Designing an antibody against a Bradyrhizobium NIPSNAP protein

How can an antibody cover nonpolar side chains while also satisfying the polar and charged groups among them? That is the problem posed by this site on the NIPSNAP protein from Bradyrhizobium, where helices lie beside strands. All structures and binding outcomes here are computed, and none comes from an experiment.

Target sequence: MAIVQFTRFKSDKPEEMIKTAKQAKAIFEKHGAEFLRLSRFHTGMWAGEFLISTRYSSWEVYGKVQEALAKDEAFTKLYANTATFAELKGRNIAVGIDL

Starting antibody Fv: VH: EVQLVQSGAEVKKPGSSVKVSCKASGGTFNDYIYSWVRQAPGQGLEWMGVIYPIYGTTNYAQKFQGRVTITADESTSTAYMELSSLRSEDTAVYYCARSDSEFLALLYWGQGTLVTVSS VL: NFMLTQPHSVSESPGKTVTISCTRSSGVIFPQYLQWYQQRPGSAPTTVIYEAYFRPSGVPDRFSGSIDSSSNSASLTISGLKTEDEADYYCQSPDNSKKYAVFGGGTKLTVL

Computed backbone of the complex, before any changes:
Amino acid sequence: MAIVQFTRFKSDKPEEMIKTAKQAKAIFEKHGAEFLRLSRFHTGMWAGEFLISTRYSSWEVYGKVQEALAKDEAFTKLYANTATFAELKGRNIAVGIDL
Amino acid sequence: EVQLVQSGAEVKKPGSSVKVSCKASGGTFNDYIYSWVRQAPGQGLEWMGVIYPIYGTTNYAQKFQGRVTITADESTSTAYMELSSLRSEDTAVYYCARSDSEFLALLYWGQGTLVTVSS
Amino acid sequence: NFMLTQPHSVSESPGKTVTISCTRSSGVIFPQYLQWYQQRPGSAPTTVIYEAYFRPSGVPDRFSGSIDSSSNSASLTISGLKTEDEADYYCQSPDNSKKYAVFGGGTKLTVL
């Protein structure tokens, strides 16, 4: 049962968002996330906002990755730096439903 | 513009119940998460519980389990907190607060409702 | 279960910088779950920092947050202190299950 976490950021510095997402991707996947993906909303009330999507194969993997990130100094510094150029708009978790 | 407007102050006798309302504006009511927090005179903030209106799911602090009921009415965009079996130590200002995410960041707060429990 | 410990009070002069600490008693502080609230006398709380580092719209950039992993603590820093910053400040995070909120005991900031 797949787990996907969505994080929305507003920023007028897309180059910094991309640079940050590349570094975050390496860190999240090192700790066991299936992927980290950066997207930008094209339409709707969130048009122009950035979306970071992280996917996990299970709740157990999600929990292990979160514990590892809490102890990862590179992640902590990266997240603190993100606050200097981006505004966090929201974070949600989706649980996959088999069809 | 997000606003949380609470019902007025109440004076209650020990053993009775109180129900405080919190009318929300700014966005779609069911998209958000509503917590209740109280503050006794001269004391810190004490979290009581939360409701997720979209599913009607609630979580209550263990201290209040069995005495608190948190409900929501989408049609009026209003959350409610009812506290029963009131004691003098329940004298406090009761706040509602809204979270936009599941991690209980209480981004917006109501003005507070003073509940006084006295014999 | 854990506690968030804050100093009871801090003080500093207008124009100066103050730091208020919030130490977690067990488990690890994770920035994505740490908030700071300001409560002026007679008023409802307002949010000044969420997720350790982010300011809601309208909060001045002289308010900032940080994490010190070695001491398992978070800090709220207020630079260029103004008399209107005189208030109680609370840190808060969810518990490990993410179902319940845990508040620090609060810190009274006096601006002399």

Numbering runs sequentially along each chain. Antibody residues are marked heavy-chain or light-chain, and the residues they contact belong to the target. Each design is made from, and compared with, the best so far, called the template.

Problem: Light-chain Y33, in CDR-L1, hydrogen-bonds to target Q66. What follows from Y to F at position 33?

Solution: Predicted binding is essentially unchanged, and the template stays. F33 only grazes Y62 and Q66, while light-chain F30 trades L69 and F75 for E67. The hydrogen bond appears dispensable.

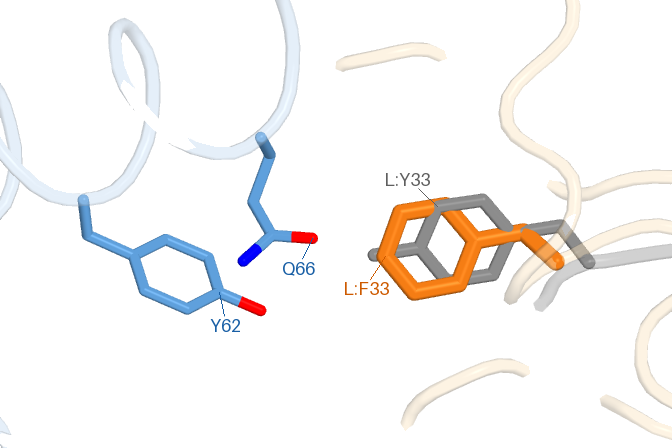
Light-chain Y to F at position 33, with the old side chain gray, the new one orange, and target Y62 and Q66 blue. Dashes in these pictures mark polar contacts in a single prediction; the text goes by what most predictions agree on, which may be fewer bonds.

Problem: Light-chain Y53, in CDR-L2, rests on the helical target residues Y79, A80 and A83. How does Y to I at position 53 fare?

Solution: Predicted affinity is lower. No reliable pose emerges, but a branched side chain may cover this helix less well than a flat ring.

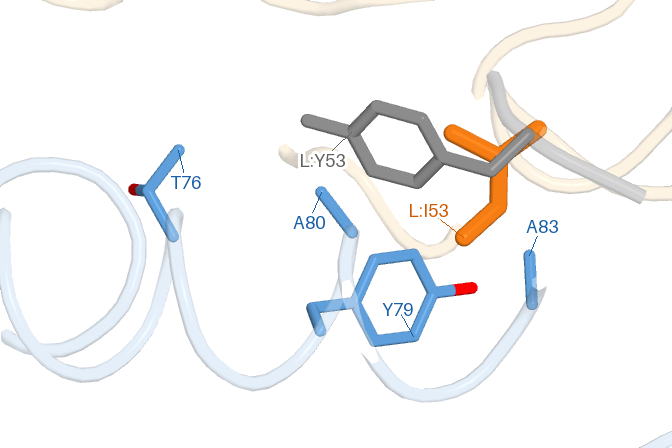
Light-chain Y to I at position 53, with target T76, Y79, A80 and A83.

Problem: Light-chain F30, in CDR-L1, contacts L69, A70 and F75, and light-chain F54, in CDR-L2, contacts F9, Y79, A83, E87 and L88. What about F to V at position 30 with F to E at position 54?

Solution: Predicted binding is greatly reduced, and the pose is uncertain. Shrinking one side chain or placing a charge among nonpolar neighbours could each be costly.

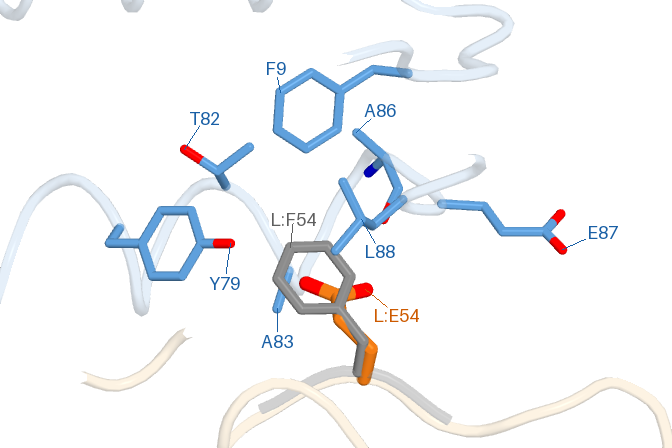
Light-chain F to E at position 54, laid onto the template's pose, with target F9, Y79, T82, A83, A86, E87 and L88.

Problem: In that same cluster around target F9 and L88, what does light-chain F to L at position 54 do alone?

Solution: The predicted effect is strongly negative. The new contacts cannot be placed reliably, but since leucine is also nonpolar, the ring's size and shape probably matter.

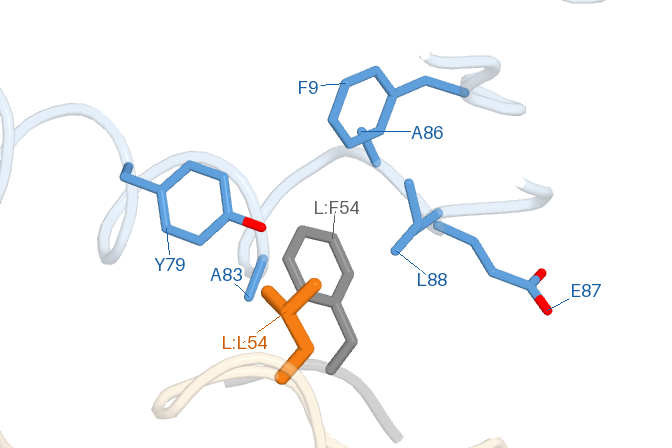
Light-chain F to L at position 54, with target F9, Y79, A83, A86, E87 and L88.

Problem: Heavy-chain S101, in CDR-H3, scarcely reaches target R91. What comes of S to T at position 101?

Solution: Predicted affinity is about the same, so the template stands. T101 meets G90 and R91, and heavy-chain E102 forms a backbone hydrogen bond with R91. Light-chain Y33 bonds to Y62, and light-chain F54 reaches T82. These additions apparently contribute little.

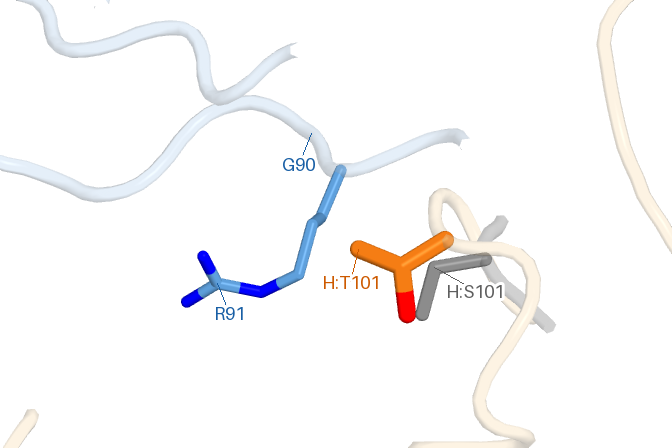
Heavy-chain S to T at position 101, with target G90 and R91.

Problem: Light-chain Y53 still lies against Y79, A80 and A83. What is the effect of Y to L at position 53?

Solution: This design is expected to be a weaker binder and has no dependable pose. As with isoleucine, losing the ring is a plausible cause.

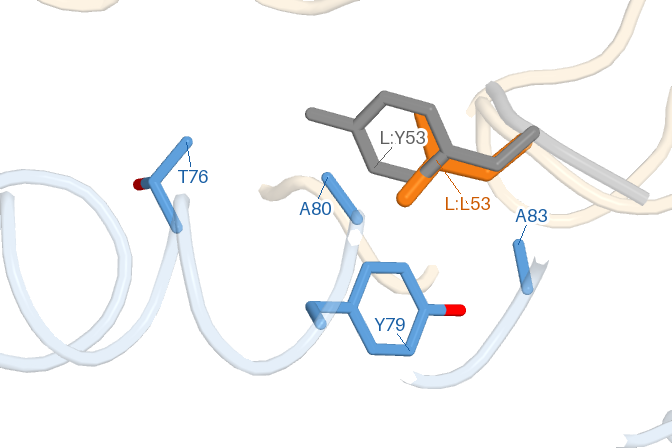
Light-chain Y to L at position 53, with target T76, Y79, A80 and A83.

Problem: Heavy-chain S101 only brushes R91. How does S to I at position 101 compare?

Solution: Predicted binding holds level, and the substitution is not kept. I101 touches G90, while light-chain Y33 loses its bond to Q66. Extra bulk seems tolerated here without being useful.

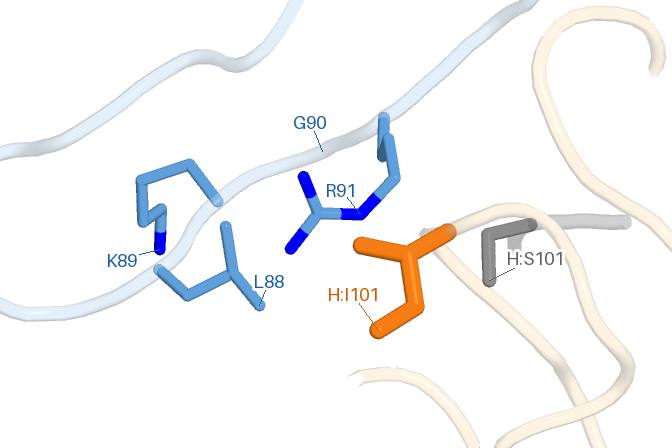
Heavy-chain S to I at position 101, with target L88, K89, G90 and R91.

Problem: With light-chain Y53 set against Y79, A80 and A83, what follows from Y to F at position 53?

Solution: Predicted binding is greatly improved, and this becomes the template. F53 retains Y79 and A80, light-chain framework residue I67 gains T76, and light-chain F54 leaves E87. The ring probably preserves the fit while shedding a hydroxyl that is costly to remove from water.

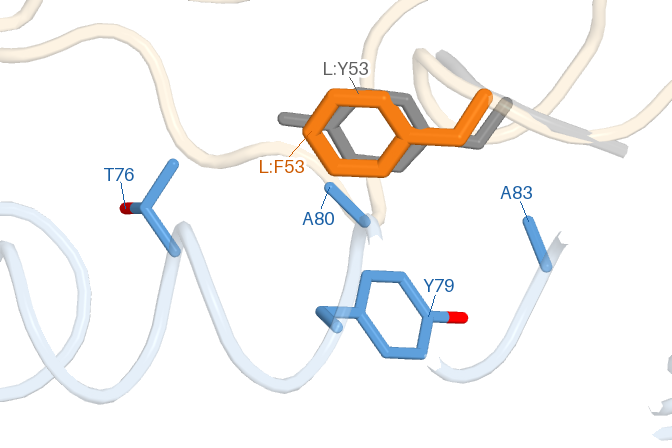
Light-chain Y to F at position 53, with target T76, Y79, A80 and A83.

Problem: Light-chain F30 now touches Q66, L69, A70 and F75, and light-chain F54 touches F9, Y79, A83 and L88. What about F to L at position 30 with F to M at position 54?

Solution: Predicted affinity is much lower, with no trustworthy pose. Flexible nonpolar chains may replace rings poorly, though neither substitution can be blamed separately.

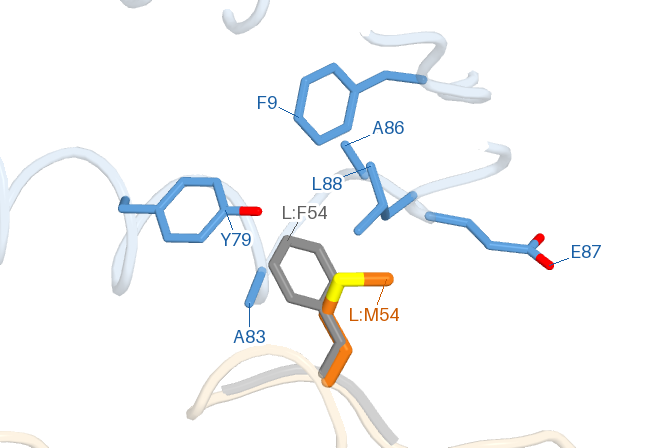
Light-chain F to M at position 54, laid onto the template's pose, with target F9, Y79, A83, A86, E87 and L88.

Problem: Neither heavy-chain A105, in CDR-H3, nor light-chain N96, in CDR-L3, touches the target consistently. What do A to P at position 105 and N to D at position 96 do together?

Solution: The pair is predicted to improve binding, and both enter the template. Neither new residue makes a lasting contact, and heavy-chain F103 loses R91, so the contacts do not explain the gain.

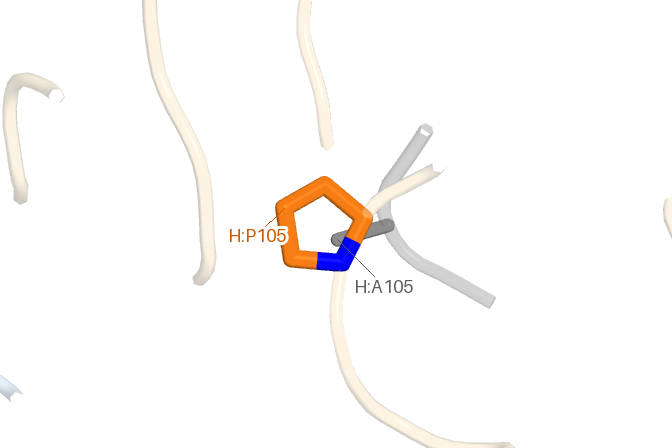
Heavy-chain A to P at position 105, with no target residue near enough to draw.

Problem: Light-chain Q32, in CDR-L1, lies against Y79 and R91, and light-chain F53 against Y79 and A80. How does Q to G at position 32 with F to Y at position 53 fare?

Solution: Predicted binding is sharply reduced. G32 hardly reaches either partner, Y53 retains Y79 and A80, and light-chain I67 loses T76. Restoring the hydroxyl probably undoes the earlier gain, and glycine may add a gap.

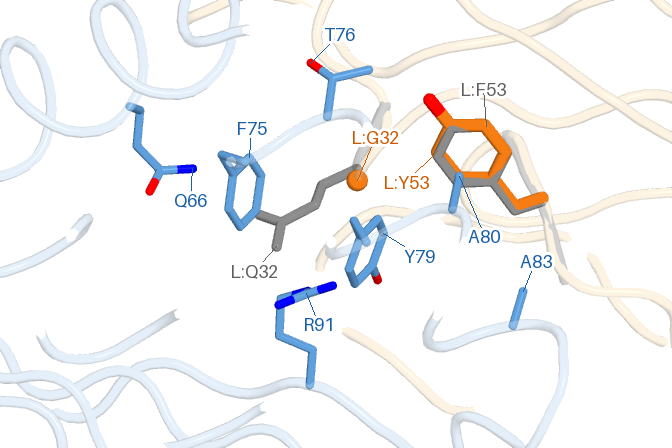
Light-chain Q to G at position 32 and F to Y at position 53, with target Q66, F75, T76, Y79, A80, A83 and R91.

Problem: Light-chain framework residue Y50 leans on L88 and hydrogen-bonds to its backbone, while light-chain F53 covers Y79 and A80. What comes of Y to N at position 50 with F to L at position 53?

Solution: The predicted effect is negative. N50 only skims L88, although L53 keeps Y79 and A80, heavy-chain D100 gains a backbone hydrogen bond to N92, and heavy-chain E102 meets I93. Losing either ring could be responsible.

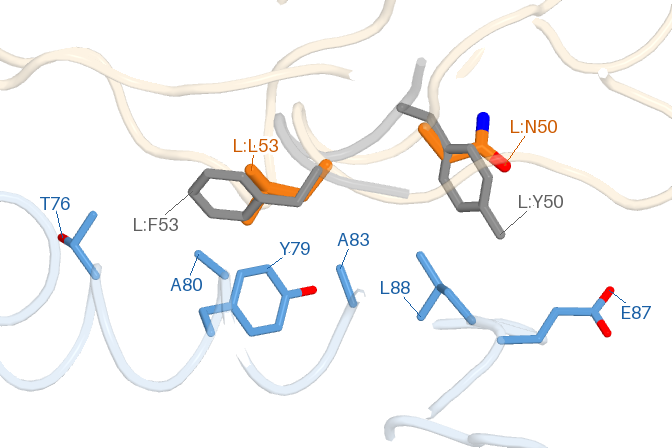
Light-chain Y to N at position 50 and F to L at position 53, with target T76, Y79, A80, A83, E87 and L88.

Problem: Light-chain P31, in CDR-L1, presses on Y79. What does P to S at position 31 do?

Solution: Predicted affinity is higher, giving a new template. S31 lightly touches F75 and Y79, heavy-chain E102 and F103 gain I93 and Y62 respectively, and light-chain F30 leaves Q66. Releasing proline's backbone constraint may let the antibody settle more favorably.

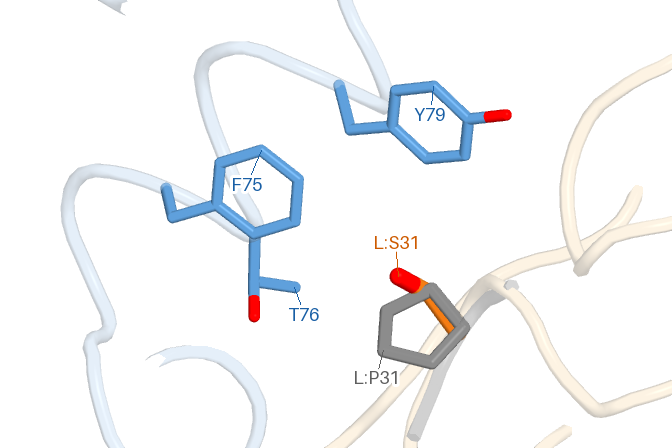
Light-chain P to S at position 31, with target F75, T76 and Y79.

Problem: Heavy-chain E102, in CDR-H3, contacts N92 and I93, and light-chain F30 contacts L69, A70 and F75. What about E to I at position 102 with F to W at position 30?

Solution: A much weaker binder is expected. W30 keeps the same partners, but I102 has no stable contact. Heavy-chain S101 loses R91, heavy-chain F103 loses Y62, and light-chain Q32 loses F75. CDR-H3 seems to disengage, which either substitution could cause.

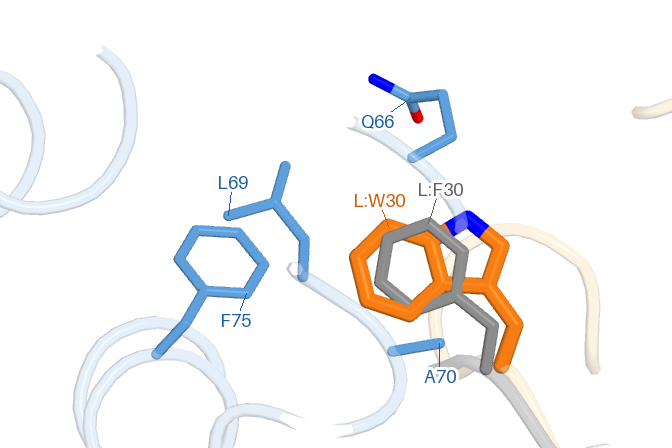
Light-chain F to W at position 30, with target Q66, L69, A70 and F75.

Problem: Light-chain I29, in CDR-L1, just grazes A70. What follows from I to V at position 29?

Solution: Predicted binding is effectively unchanged, and the template stays. V29 is similarly peripheral, probably explaining the tolerance, while light-chain Y33 loses its bond to Q66.

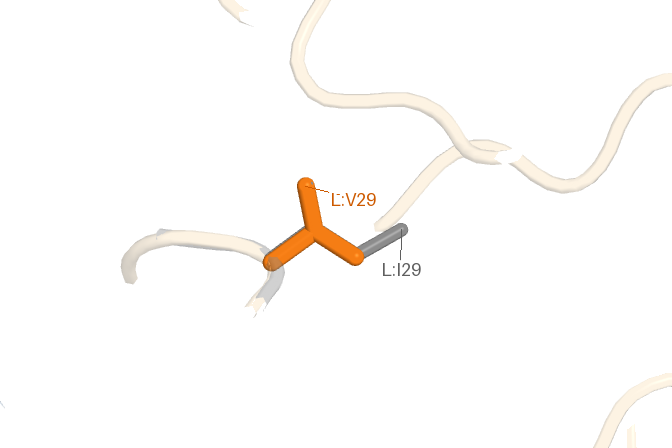
Light-chain I to V at position 29, with no target residue near enough to draw.

Problem: Heavy-chain S101 now rests on R91, and light-chain Q32 on F75, Y79 and R91. How does S to E at position 101 with Q to V at position 32 fare?

Solution: Predicted affinity is similar, so neither is kept. E101 contacts R91 and hydrogen-bonds to its backbone, while V32 retains only F75 and Y79. Heavy-chain F103 loses Y62, and light-chain Y33 loses its bond to Q66. Gains and losses may cancel.

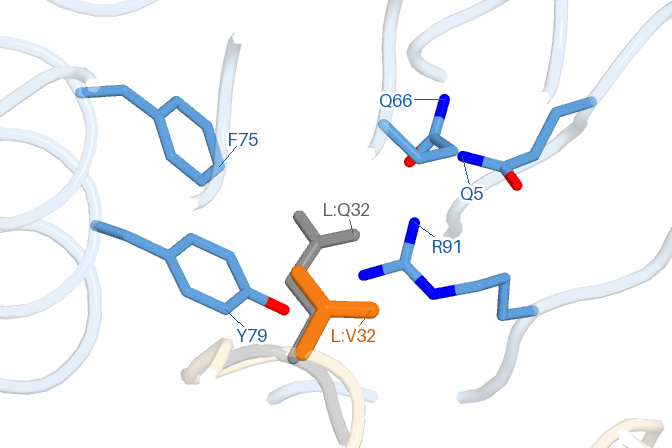
Light-chain Q to V at position 32, with target Q5, Q66, F75, Y79 and R91.

The best design overall carries light-chain P to S at position 31, Y to F at position 53 and N to D at position 96, plus heavy-chain A to P at position 105. Its interface is confidently modelled, and its predicted binding is greatly improved over the start.

Final sequence: VH: EVQLVQSGAEVKKPGSSVKVSCKASGGTFNDYIYSWVRQAPGQGLEWMGVIYPIYGTTNYAQKFQGRVTITADESTSTAYMELSSLRSEDTAVYYCARSDSEFLPLLYWGQGTLVTVSS VL: NFMLTQPHSVSESPGKTVTISCTRSSGVIFSQYLQWYQQRPGSAPTTVIYEAFFRPSGVPDRFSGSIDSSSNSASLTISGLKTEDEADYYCQSPDDSKKYAVFGGGTKLTVL

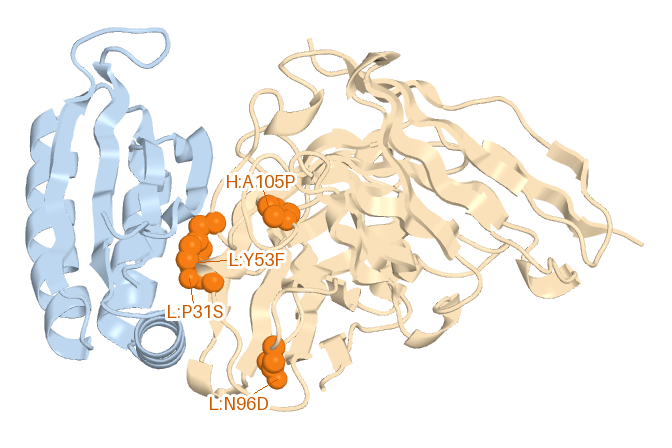
The final complex, with the target pale blue, the antibody pale orange, and side chains that differ from the start as orange spheres.

The predictions favor light-chain phenylalanines at positions 53 and 54, around target Y79, and serine over proline at position 31. Light-chain F30 covers L69, A70 and F75, and light-chain Y50 holds L88, though neither is varied alone. Light-chain E51, never substituted, hydrogen-bonds to Y79 and forms a salt bridge with R91. Heavy-chain residues 101 to 103 lie along the target strand from R91 to I93, and heavy-chain P105 with light-chain D96 is favored as a pair.

Light-chain positions 29 and 33 and heavy-chain position 101 tolerate the substitutions tried, without predicted benefit. The predictions argue against aliphatic replacements at light-chain positions 53 and 54, against tyrosine's hydroxyl at 53 and, less certainly, against replacing light-chain F30, light-chain Y50 or heavy-chain E102.